Edits to a minibinder against a Bacteroidota sigma-70 factor

The target was an RNA polymerase sigma-70 factor from Bacteroidota, or possibly one domain of it. The site was a mostly helical surface that mixed hydrophobic, polar and charged side chains. No binding was measured here, and every structure and outcome was computed.

Target sequence: MEQPEKNIDKQLVSLLKQGNHLAFQQIYERHWEQLYQSVHNVLHDQALTEDVLHEVFTDLWWRRENWEIRNLKQYLARAVRNGALLKLRNNRWVSISPQFLTGLSTEPEVELDLDHRELSTVIETAINDLPERCRIIFQMSRFEHYSIPEIAQHFNISHRTVENQLHRALKYLKTILGAVIFQFILPL

Starting binder, 66 residues: MSFFNFAEYFDDDPELSRLALRMMLYFVRYLLVDVDGSGESRRRARYYLEQMDRVAAEIDRIRAAR

The two are predicted to dock like this:
């Protein structure tokens, strides 16, 4: 027996592709609260959260003829997740909640819908986006396991300078990679 | 094995791909441990690396048995 929500969404997507404004409104009303809460749990900012949702629903309407939506709930969840990631990248003062990072399960793979090759690319890209000195110091610390004194001696700089470079790297990476971990938690 | 070489663990088998993803998620947690010198941060970093190594070893065991 099919779930009533999936049947309604299939009907609404069909009507949406025909340009039906009432179908668009019903999709909006059915999904807004759940999506809002998911994005707000990451951004902790009402205006940014609403921007993400509005951008996603605006794109859904204007590109409705170009999309093949097989599961509307999954489509919307992925779209708002990607929108939230962009807001985190573009807004340095929006930090990921410590509760979000701490609340991640030690077994986070239960609801995974992401290719491990894609995760590898995201990790590599995020590290390579660091400024060169910052990146090398971070790699020596995390990949080569050098201590702060050893890194400081290598570059002939102070321990404080090494610490500052590591904190700079962590701030950036927490923004990018913390949001990636968020994608693995959302139901699909 | 070196944790820099994630490509070594890429696999289309559903069980192995799930384990590779778990391994990488432990690595991400390790990368994000605070640099504050505290014993708690050091214990968390060690724990994440140990879990990553254990998952990598499990992948190796499954591959060796196949």
């Amino acid at each position: 027996m099919e779930q009533p929500e999936k049947n309604i969404d299939k009907q609404l997507v069909s009507l949406l592709k025909q340009g039906n404004h009432l179908a668009f409104q019903q999709i909006y009303e059915r999904h807004w609260e759940q999506l809002y809460q998911s994005v707000h749990n990451v951004l902790h900012d009402q205006a940014l959260t609403e921007d993400v949702l509005h951008e996603v629903f605006t794109d859904l309407w204007w590109r409705r003829e170009n999309w093949e939506i097989r599961n509307l709930k999954q489509y919307l969840a992925r779209a708002v997740r990607n929108g939230a990631l962009l807001k985190l990248r573009n807004n340095r003062w929006v930090s990921i909640s410590p509760q979000f990072l701490t609340g991640l399960s030690t077994e986070p793979e239960v609801e995974l819908d992401l290719d491990h090759r894609e995760l590898s690319t995201v990790i590599e890209t995020a590290i390579n986006d660091l400024p060169e000195r910052c990146r090398i110091i971070f790699q020596m610390s995390r990949f080569e396991h050098y201590s702060i004194p050893e890194i400081a001696q290598h570059f002939n700089i102070s321990h404080r300078t090494v610490e500052n470079q590591l904190h700079r790297a962590l701030k950036y990476l927490k923004t990018i990679l913390g949001a990636v971990i968020f994608q693995f938690i959302l139901p699909l | 094995m070196s944790f820099f070489n994630f490509a070594e663990y890429f696999d289309d088998d559903p069980e192995l791909s799930r384990l590779a993803l778990r391994m990488m998620l432990y690595f991400v947690r390790y990368l994000l441990v605070d640099v504050d010198g505290s014993g708690e941060s050091r214990r968390r970093a060690r724990y994440y690396l140990e879990q990553m190594d254990r998952v990598a070893a499990e992948i190796d065991r499954i591959r060796a048995a196949r």

Every edit was made in the binder, and each mutant was built on and compared with the running best, initially the starting design.

Mutant 1. Leu31 to Asn changed a residue in the binder's second helix that lay against target Phe138, Arg142 and Phe143. The model suggested that this left the binder binding much less tightly, and it was dropped. No reliable bound arrangement emerged. A polar amide was probably a poor substitute for leucine between aromatic rings.

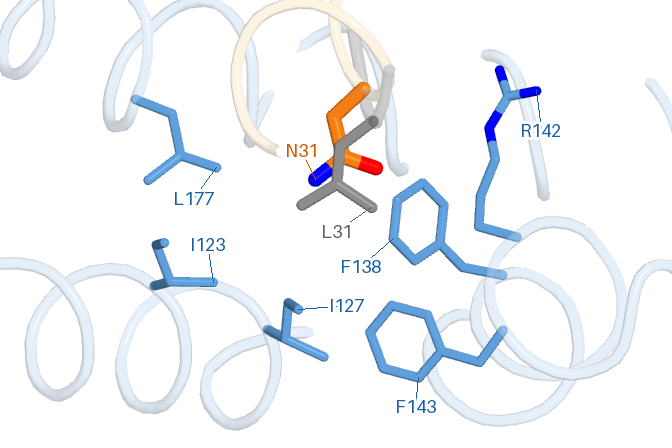
Leu31 to Asn near target Phe138, Arg142 and Phe143, with the old side chain gray, the new one orange and target residues blue. In every panel, a dashed line is a polar contact in that particular model; some don't hold up in repeat predictions, and the text doesn't count them.

Mutant 2. Leu25 to Lys altered a second-helix contact with target Leu119 and Phe184. Incorporating it was predicted to reduce affinity, so Leu25 stayed. The binder could not be placed with confidence, perhaps because burying a charge against those greasy side chains was costly.

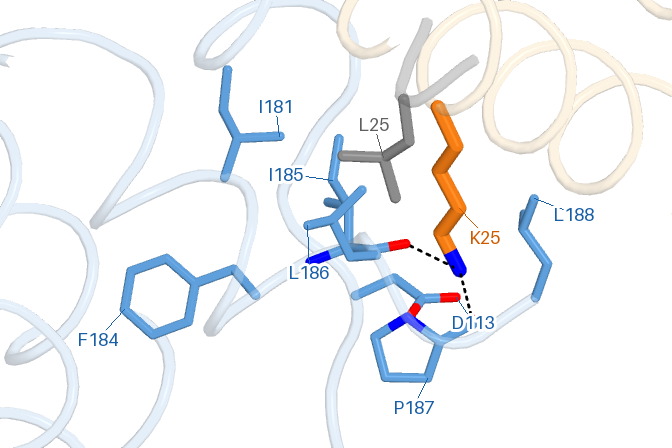
Leu25 to Lys, with target Ile181, Phe184 and Ile185.

Mutant 3. Phe6 to Gly removed a first-helix ring that only grazed target Ser120 and Ile123. This made predicted binding weaker and was discarded. The complex became uncertain, which such slight contacts hardly explained. Glycine may have loosened the helix or left a hole in the binder's own packing.

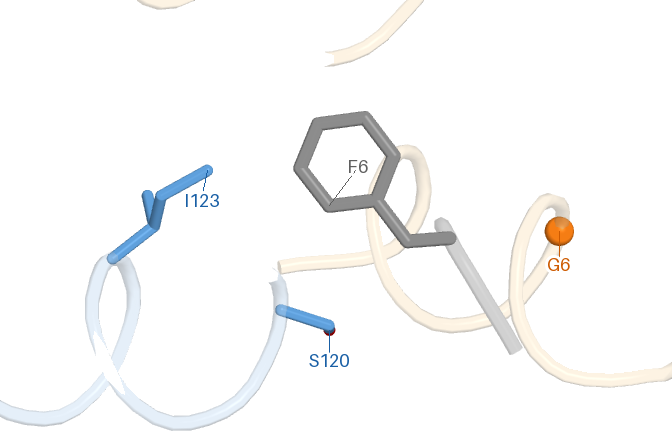
Phe6 to Gly, with target Ser120 and Ile123.

Mutant 4. Ser17 to Pro came with Asp34 to Leu. Ser17, in the second helix, touched target His116, while Asp34, in the following loop, formed a salt bridge with target Lys174. With both edits, the binder was expected to grip far worse, and neither was kept. No convincing complex formed. Proline can disrupt a helix and leucine cannot form a salt bridge, so either could have been responsible.

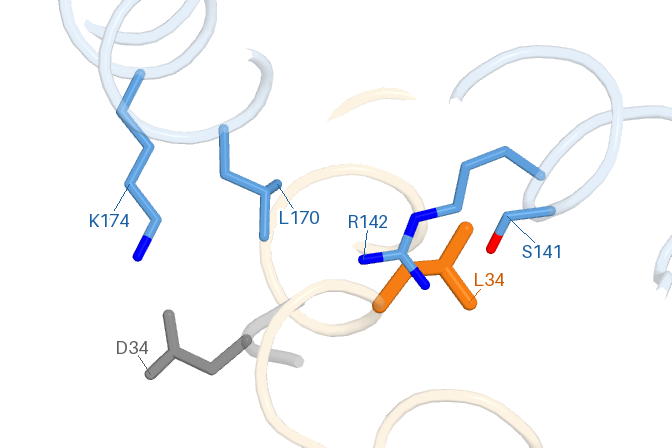
Asp34 to Leu, with target Arg142, Leu170 and Lys174.

Mutant 5. Leu21 to Tyr changed a second-helix residue nestled among target Leu112, His116, Leu119 and Phe184. By the prediction, this left the binder binding less tightly, so Leu21 remained. The binding mode was unresolved. A larger, rigid ring with a hydroxyl may not have fitted the space that leucine filled.

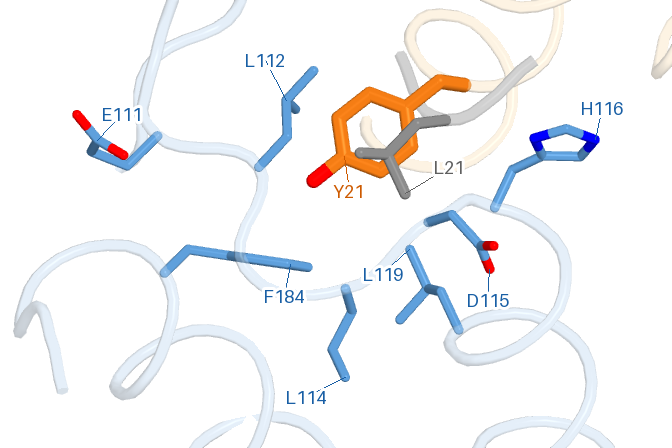
Leu21 to Tyr among target Leu112, His116, Leu119 and Phe184.

Mutant 6. Arg29 to Phe replaced a second-helix side chain that hydrogen-bonded to the backbone of target Ser105. Incorporating it was predicted to boost affinity, and this became the running best. The binder shifted, and Phe29 settled against target Trp93, Ile96, Phe100, Leu101 and Ile181. Binder Tyr26 and Tyr47 reached target Leu101 and Pro98, respectively, while the losses included binder Arg22's salt bridge to target Glu109. Burying a ring in this hydrophobic cluster apparently outweighed the polar contacts given up.

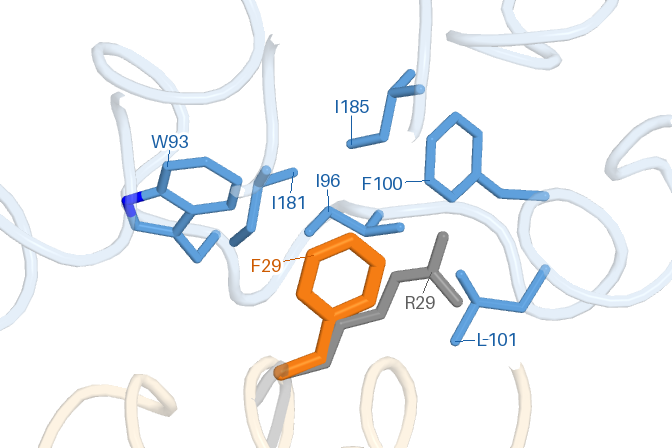
Arg29 to Phe, with target Trp93, Ile96, Phe100, Leu101 and Ile181.

Mutant 7. Phe10 to Trp, Val28 to Leu and Glu40 to Val came together. Phe10, in a loop, lay on target His116, Arg117 and Ser120. Val28, in the second helix, met target Ile123, Leu177 and Ile181, and Glu40, in the third, brushed target Val94. The trio made computed binding much weaker and was rejected. Trp10 lost target Ser120, Leu28 kept the same partners, and Val40 made no lasting contact. Crowding by the larger side chains was possible, but the contacts did not account for so large a drop.

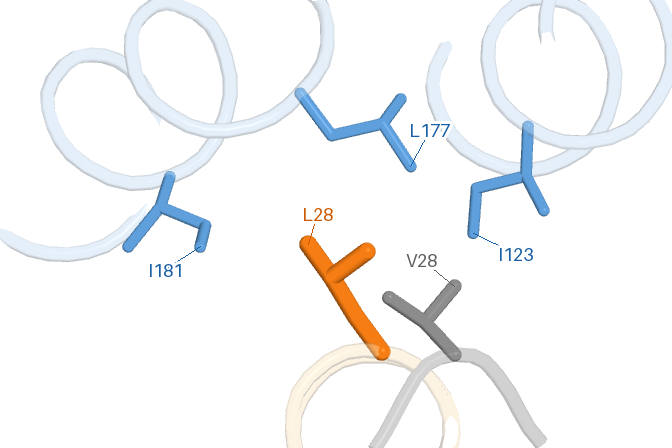
Val28 to Leu beside target Ile123, Leu177 and Ile181.

Mutant 8. Phe3 to Met changed a first-helix residue that just reached target Phe143. With it, the modelled binder gripped about the same, and the running best stood. Met3 sat more fully against that ring, and binder Ser17 regained contact with target His116, but these additions seemed to be worth little.

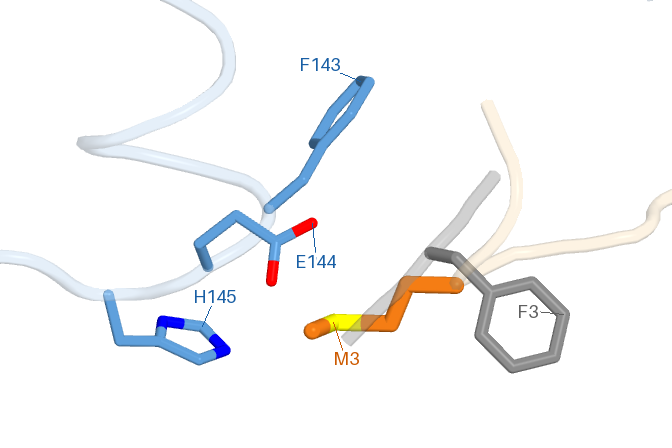
Phe3 to Met near target Phe143, Glu144 and His145.

Mutant 9. Asn5 to Asp added a charge at a first-helix position with no persistent target contact. The calculation suggested that this left the binder binding less tightly, and it was set aside. Asp5 also stayed clear of the target, but the nearby binder loop suffered: Phe10 and Asp12 lost target Arg117, and Asp11 lost its backbone hydrogen bond to target His116. The extra charge may have unsettled this already acidic loop.

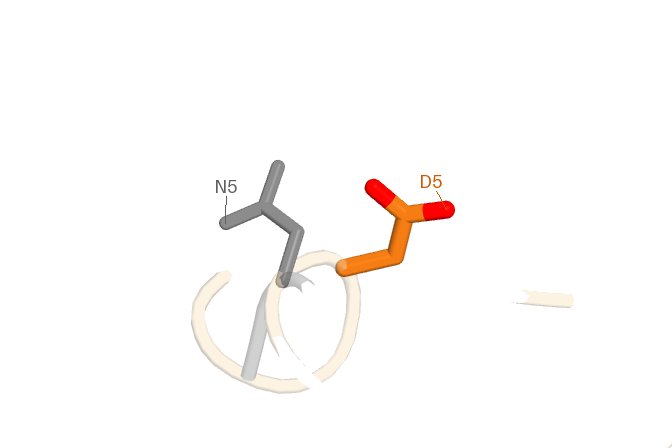
Asn5 to Asp, with no target residue close enough to draw.

Mutant 10. Ser17 to Pro was combined with Leu32 to Ala and Asp34 to Met. Ser17 now only skimmed target His116, Leu32 in the second helix rested on target Trp93, Leu173 and Lys174, and Asp34 paired with that lysine. Incorporating all three was predicted to reduce affinity sharply, so none survived. No dependable complex was found. Helix strain, lost hydrophobic bulk and the missing salt bridge were all plausible causes.

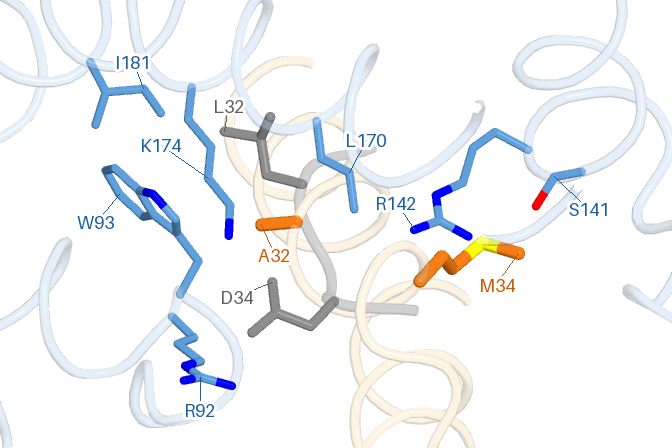
Leu32 to Ala and Asp34 to Met, with target Trp93, Leu170 and Lys174.

Mutant 11. Phe3 to Met returned alongside Ala20 to Thr and Met24 to Leu. Phe3 grazed target Phe143. In the second helix, Ala20 touched target His116, and Met24 touched target His116, Leu119 and Ser120. The set made predicted binding stronger and became the running best. Met3 leaned on target Phe143, Thr20 kept the histidine contact, and Leu24 added target Ile123. Binder Leu32 also regained target Leu177. Since Met3 alone had been neutral, a snugger fit at positions 20 and 24 seemed likely, though their contributions could not be separated.

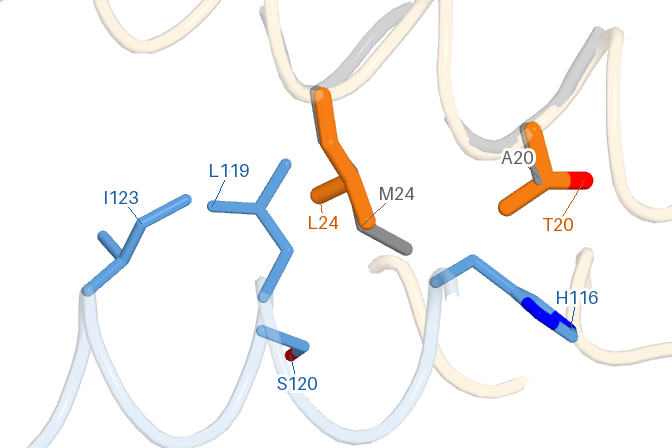
Met24 to Leu and Ala20 to Thr, with target His116, Leu119, Ser120 and Ile123.

Mutant 12. Arg18 to Tyr, Leu25 to Ile and Tyr48 to Trp were tried together. Arg18, in the second helix, brushed target Pro108, Leu25 met target Leu104, Leu119 and Phe184, and Tyr48, in the third helix, skimmed target Ile96 and Pro98. With these, the binder was expected to grip about the same, and they were not adopted. Tyr18 stayed peripheral, Ile25 contacted target Ile181 and Phe184, and Trp48 lay on target Ile96 and Leu101. Hydrophobic gains and losses may have cancelled.

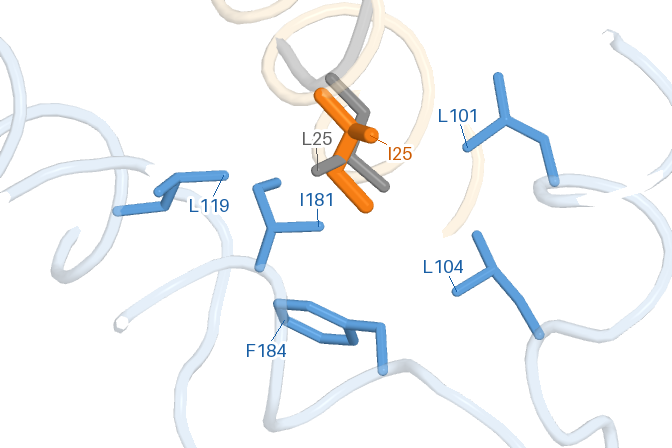
Leu25 to Ile, with target Leu104, Leu119, Ile181 and Phe184.

Mutant 13. Phe10 to Trp was paired with Tyr47 to Trp. Phe10 covered target His116, Arg117 and Ser120, and Tyr47, in the third helix, sat on target Pro98. According to the model, the pair left the binder binding less tightly, and both were dropped. Each tryptophan kept its predecessor's partners, while small contacts elsewhere came and went, giving no clear explanation. Both mutants carrying Trp10 had fared worse, but neither tested it alone.

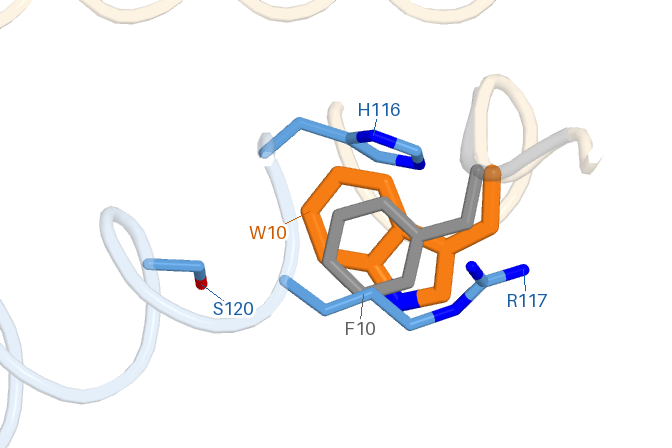
Phe10 to Trp beside target His116, Arg117 and Ser120.

Mutant 14. Phe4 to Ser came with Arg42 to Glu. Phe4, in the first helix, rested on target Phe143, whereas Arg42, in the third, had no regular target partner. Incorporating both was predicted to boost affinity, giving a new running best. Neither new side chain held on to the target, but binder Met3 gained target Ser120, Ile123 and Glu124. Removing the ring may have let the first helix reseat, although an effect of the charge reversal could not be excluded.

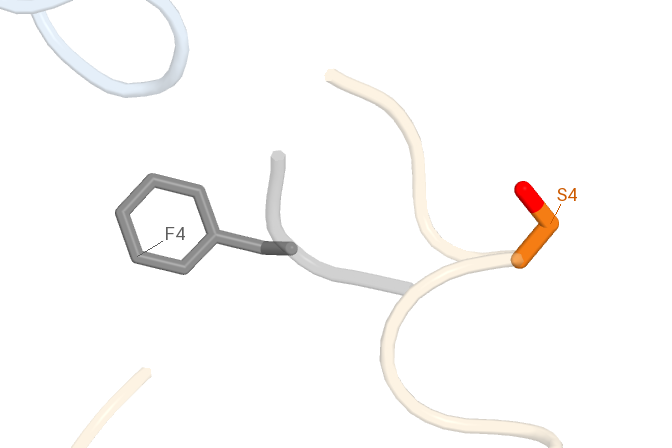
Phe4 to Ser, with no target residue near enough to show.

Mutant 15. Leu19 to Gln changed a second-helix residue that made only glancing contact with target Ser105. It made computed binding far weaker, so Leu19 stayed. The binder no longer had a trustworthy placement. The contact did not explain this, and the leucine may instead have supported the binder's fold.

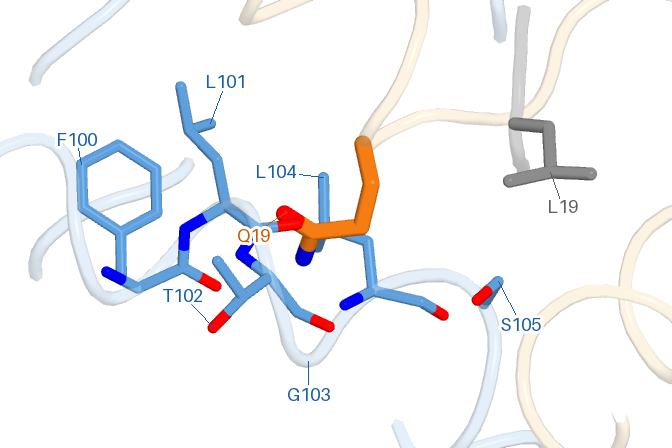
Leu19 to Gln near target Leu101, Leu104 and Ser105.

Mutant 16. Ser17 to Lys, Phe27 to Leu and Tyr48 to Leu came together. Ser17 brushed target His116, Phe27 in the second helix lay against target Phe143, and Tyr48 had no stable target contact. With these edits, the modelled binder gripped worse, and they were discarded. Lys17 leaned on the histidine and Leu48 stayed clear, while Leu27 only grazed target Ile123 and Phe143. Binder Leu31 also lost its backbone hydrogen bond to target Arg142. Lost ring-to-ring packing was a plausible cause, though not an isolated one.

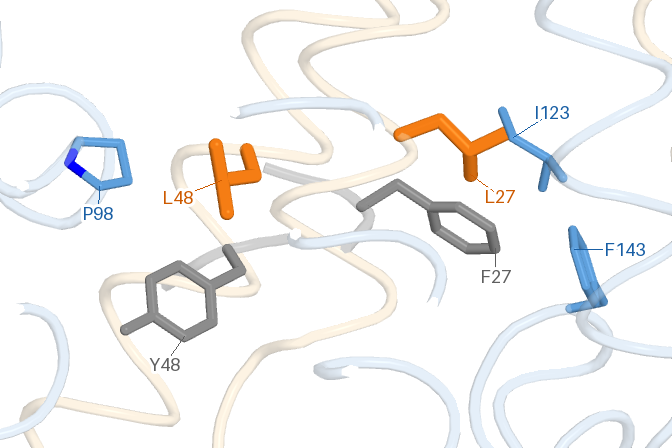
Phe27 to Leu and Tyr48 to Leu, with target Pro98, Ile123 and Phe143.

The overall best was mutant 14, with a confidently modelled interface and predicted binding far stronger than the start. It carried Phe3 to Met, Phe4 to Ser, Ala20 to Thr, Met24 to Leu, Arg29 to Phe and Arg42 to Glu.

Final binder: MSMSNFAEYFDDDPELSRLTLRMLLYFVFYLLVDVDGSGESERRARYYLEQMDRVAAEIDRIRAAR

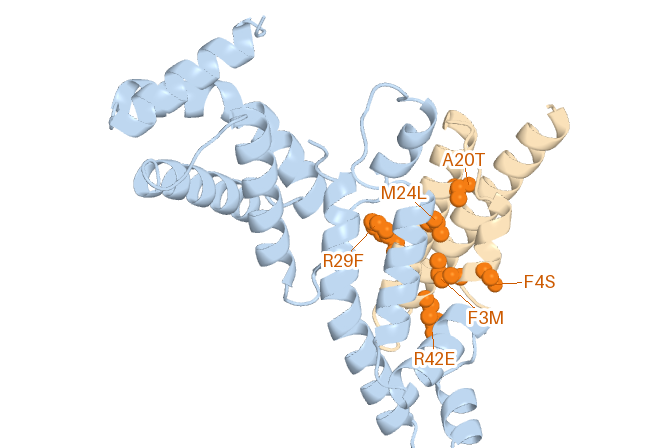
The final complex, with the target pale blue, the binder pale orange and side chains that differ from the start as orange spheres.

The predictions favored a hydrophobic face on the binder's second helix. Its clearest needs were an aromatic ring at position 29, against target Ile96, Phe100 and Ile181, and leucine-like side chains at 21 and 25, against target Leu119 and Phe184, and at 31, against target Phe138 and Arg142. Binder Met3, Thr20, Leu24, Phe27, Val28 and Leu32 extended that packing, with support only from combined edits. At the edges, the best design kept Phe10 on target His116 and Arg117, and acidic Asp12 and Asp34 opposite target Arg117 and Lys174.

The predictions disfavored Lys25, Asn31 and the bulkier Tyr21 on the binder's contact face and, less certainly, Trp10, Pro17 and loss of Asp34. They also argued against Asp5, Gly6 and Gln19, all at binder positions that had little or no contact with the target.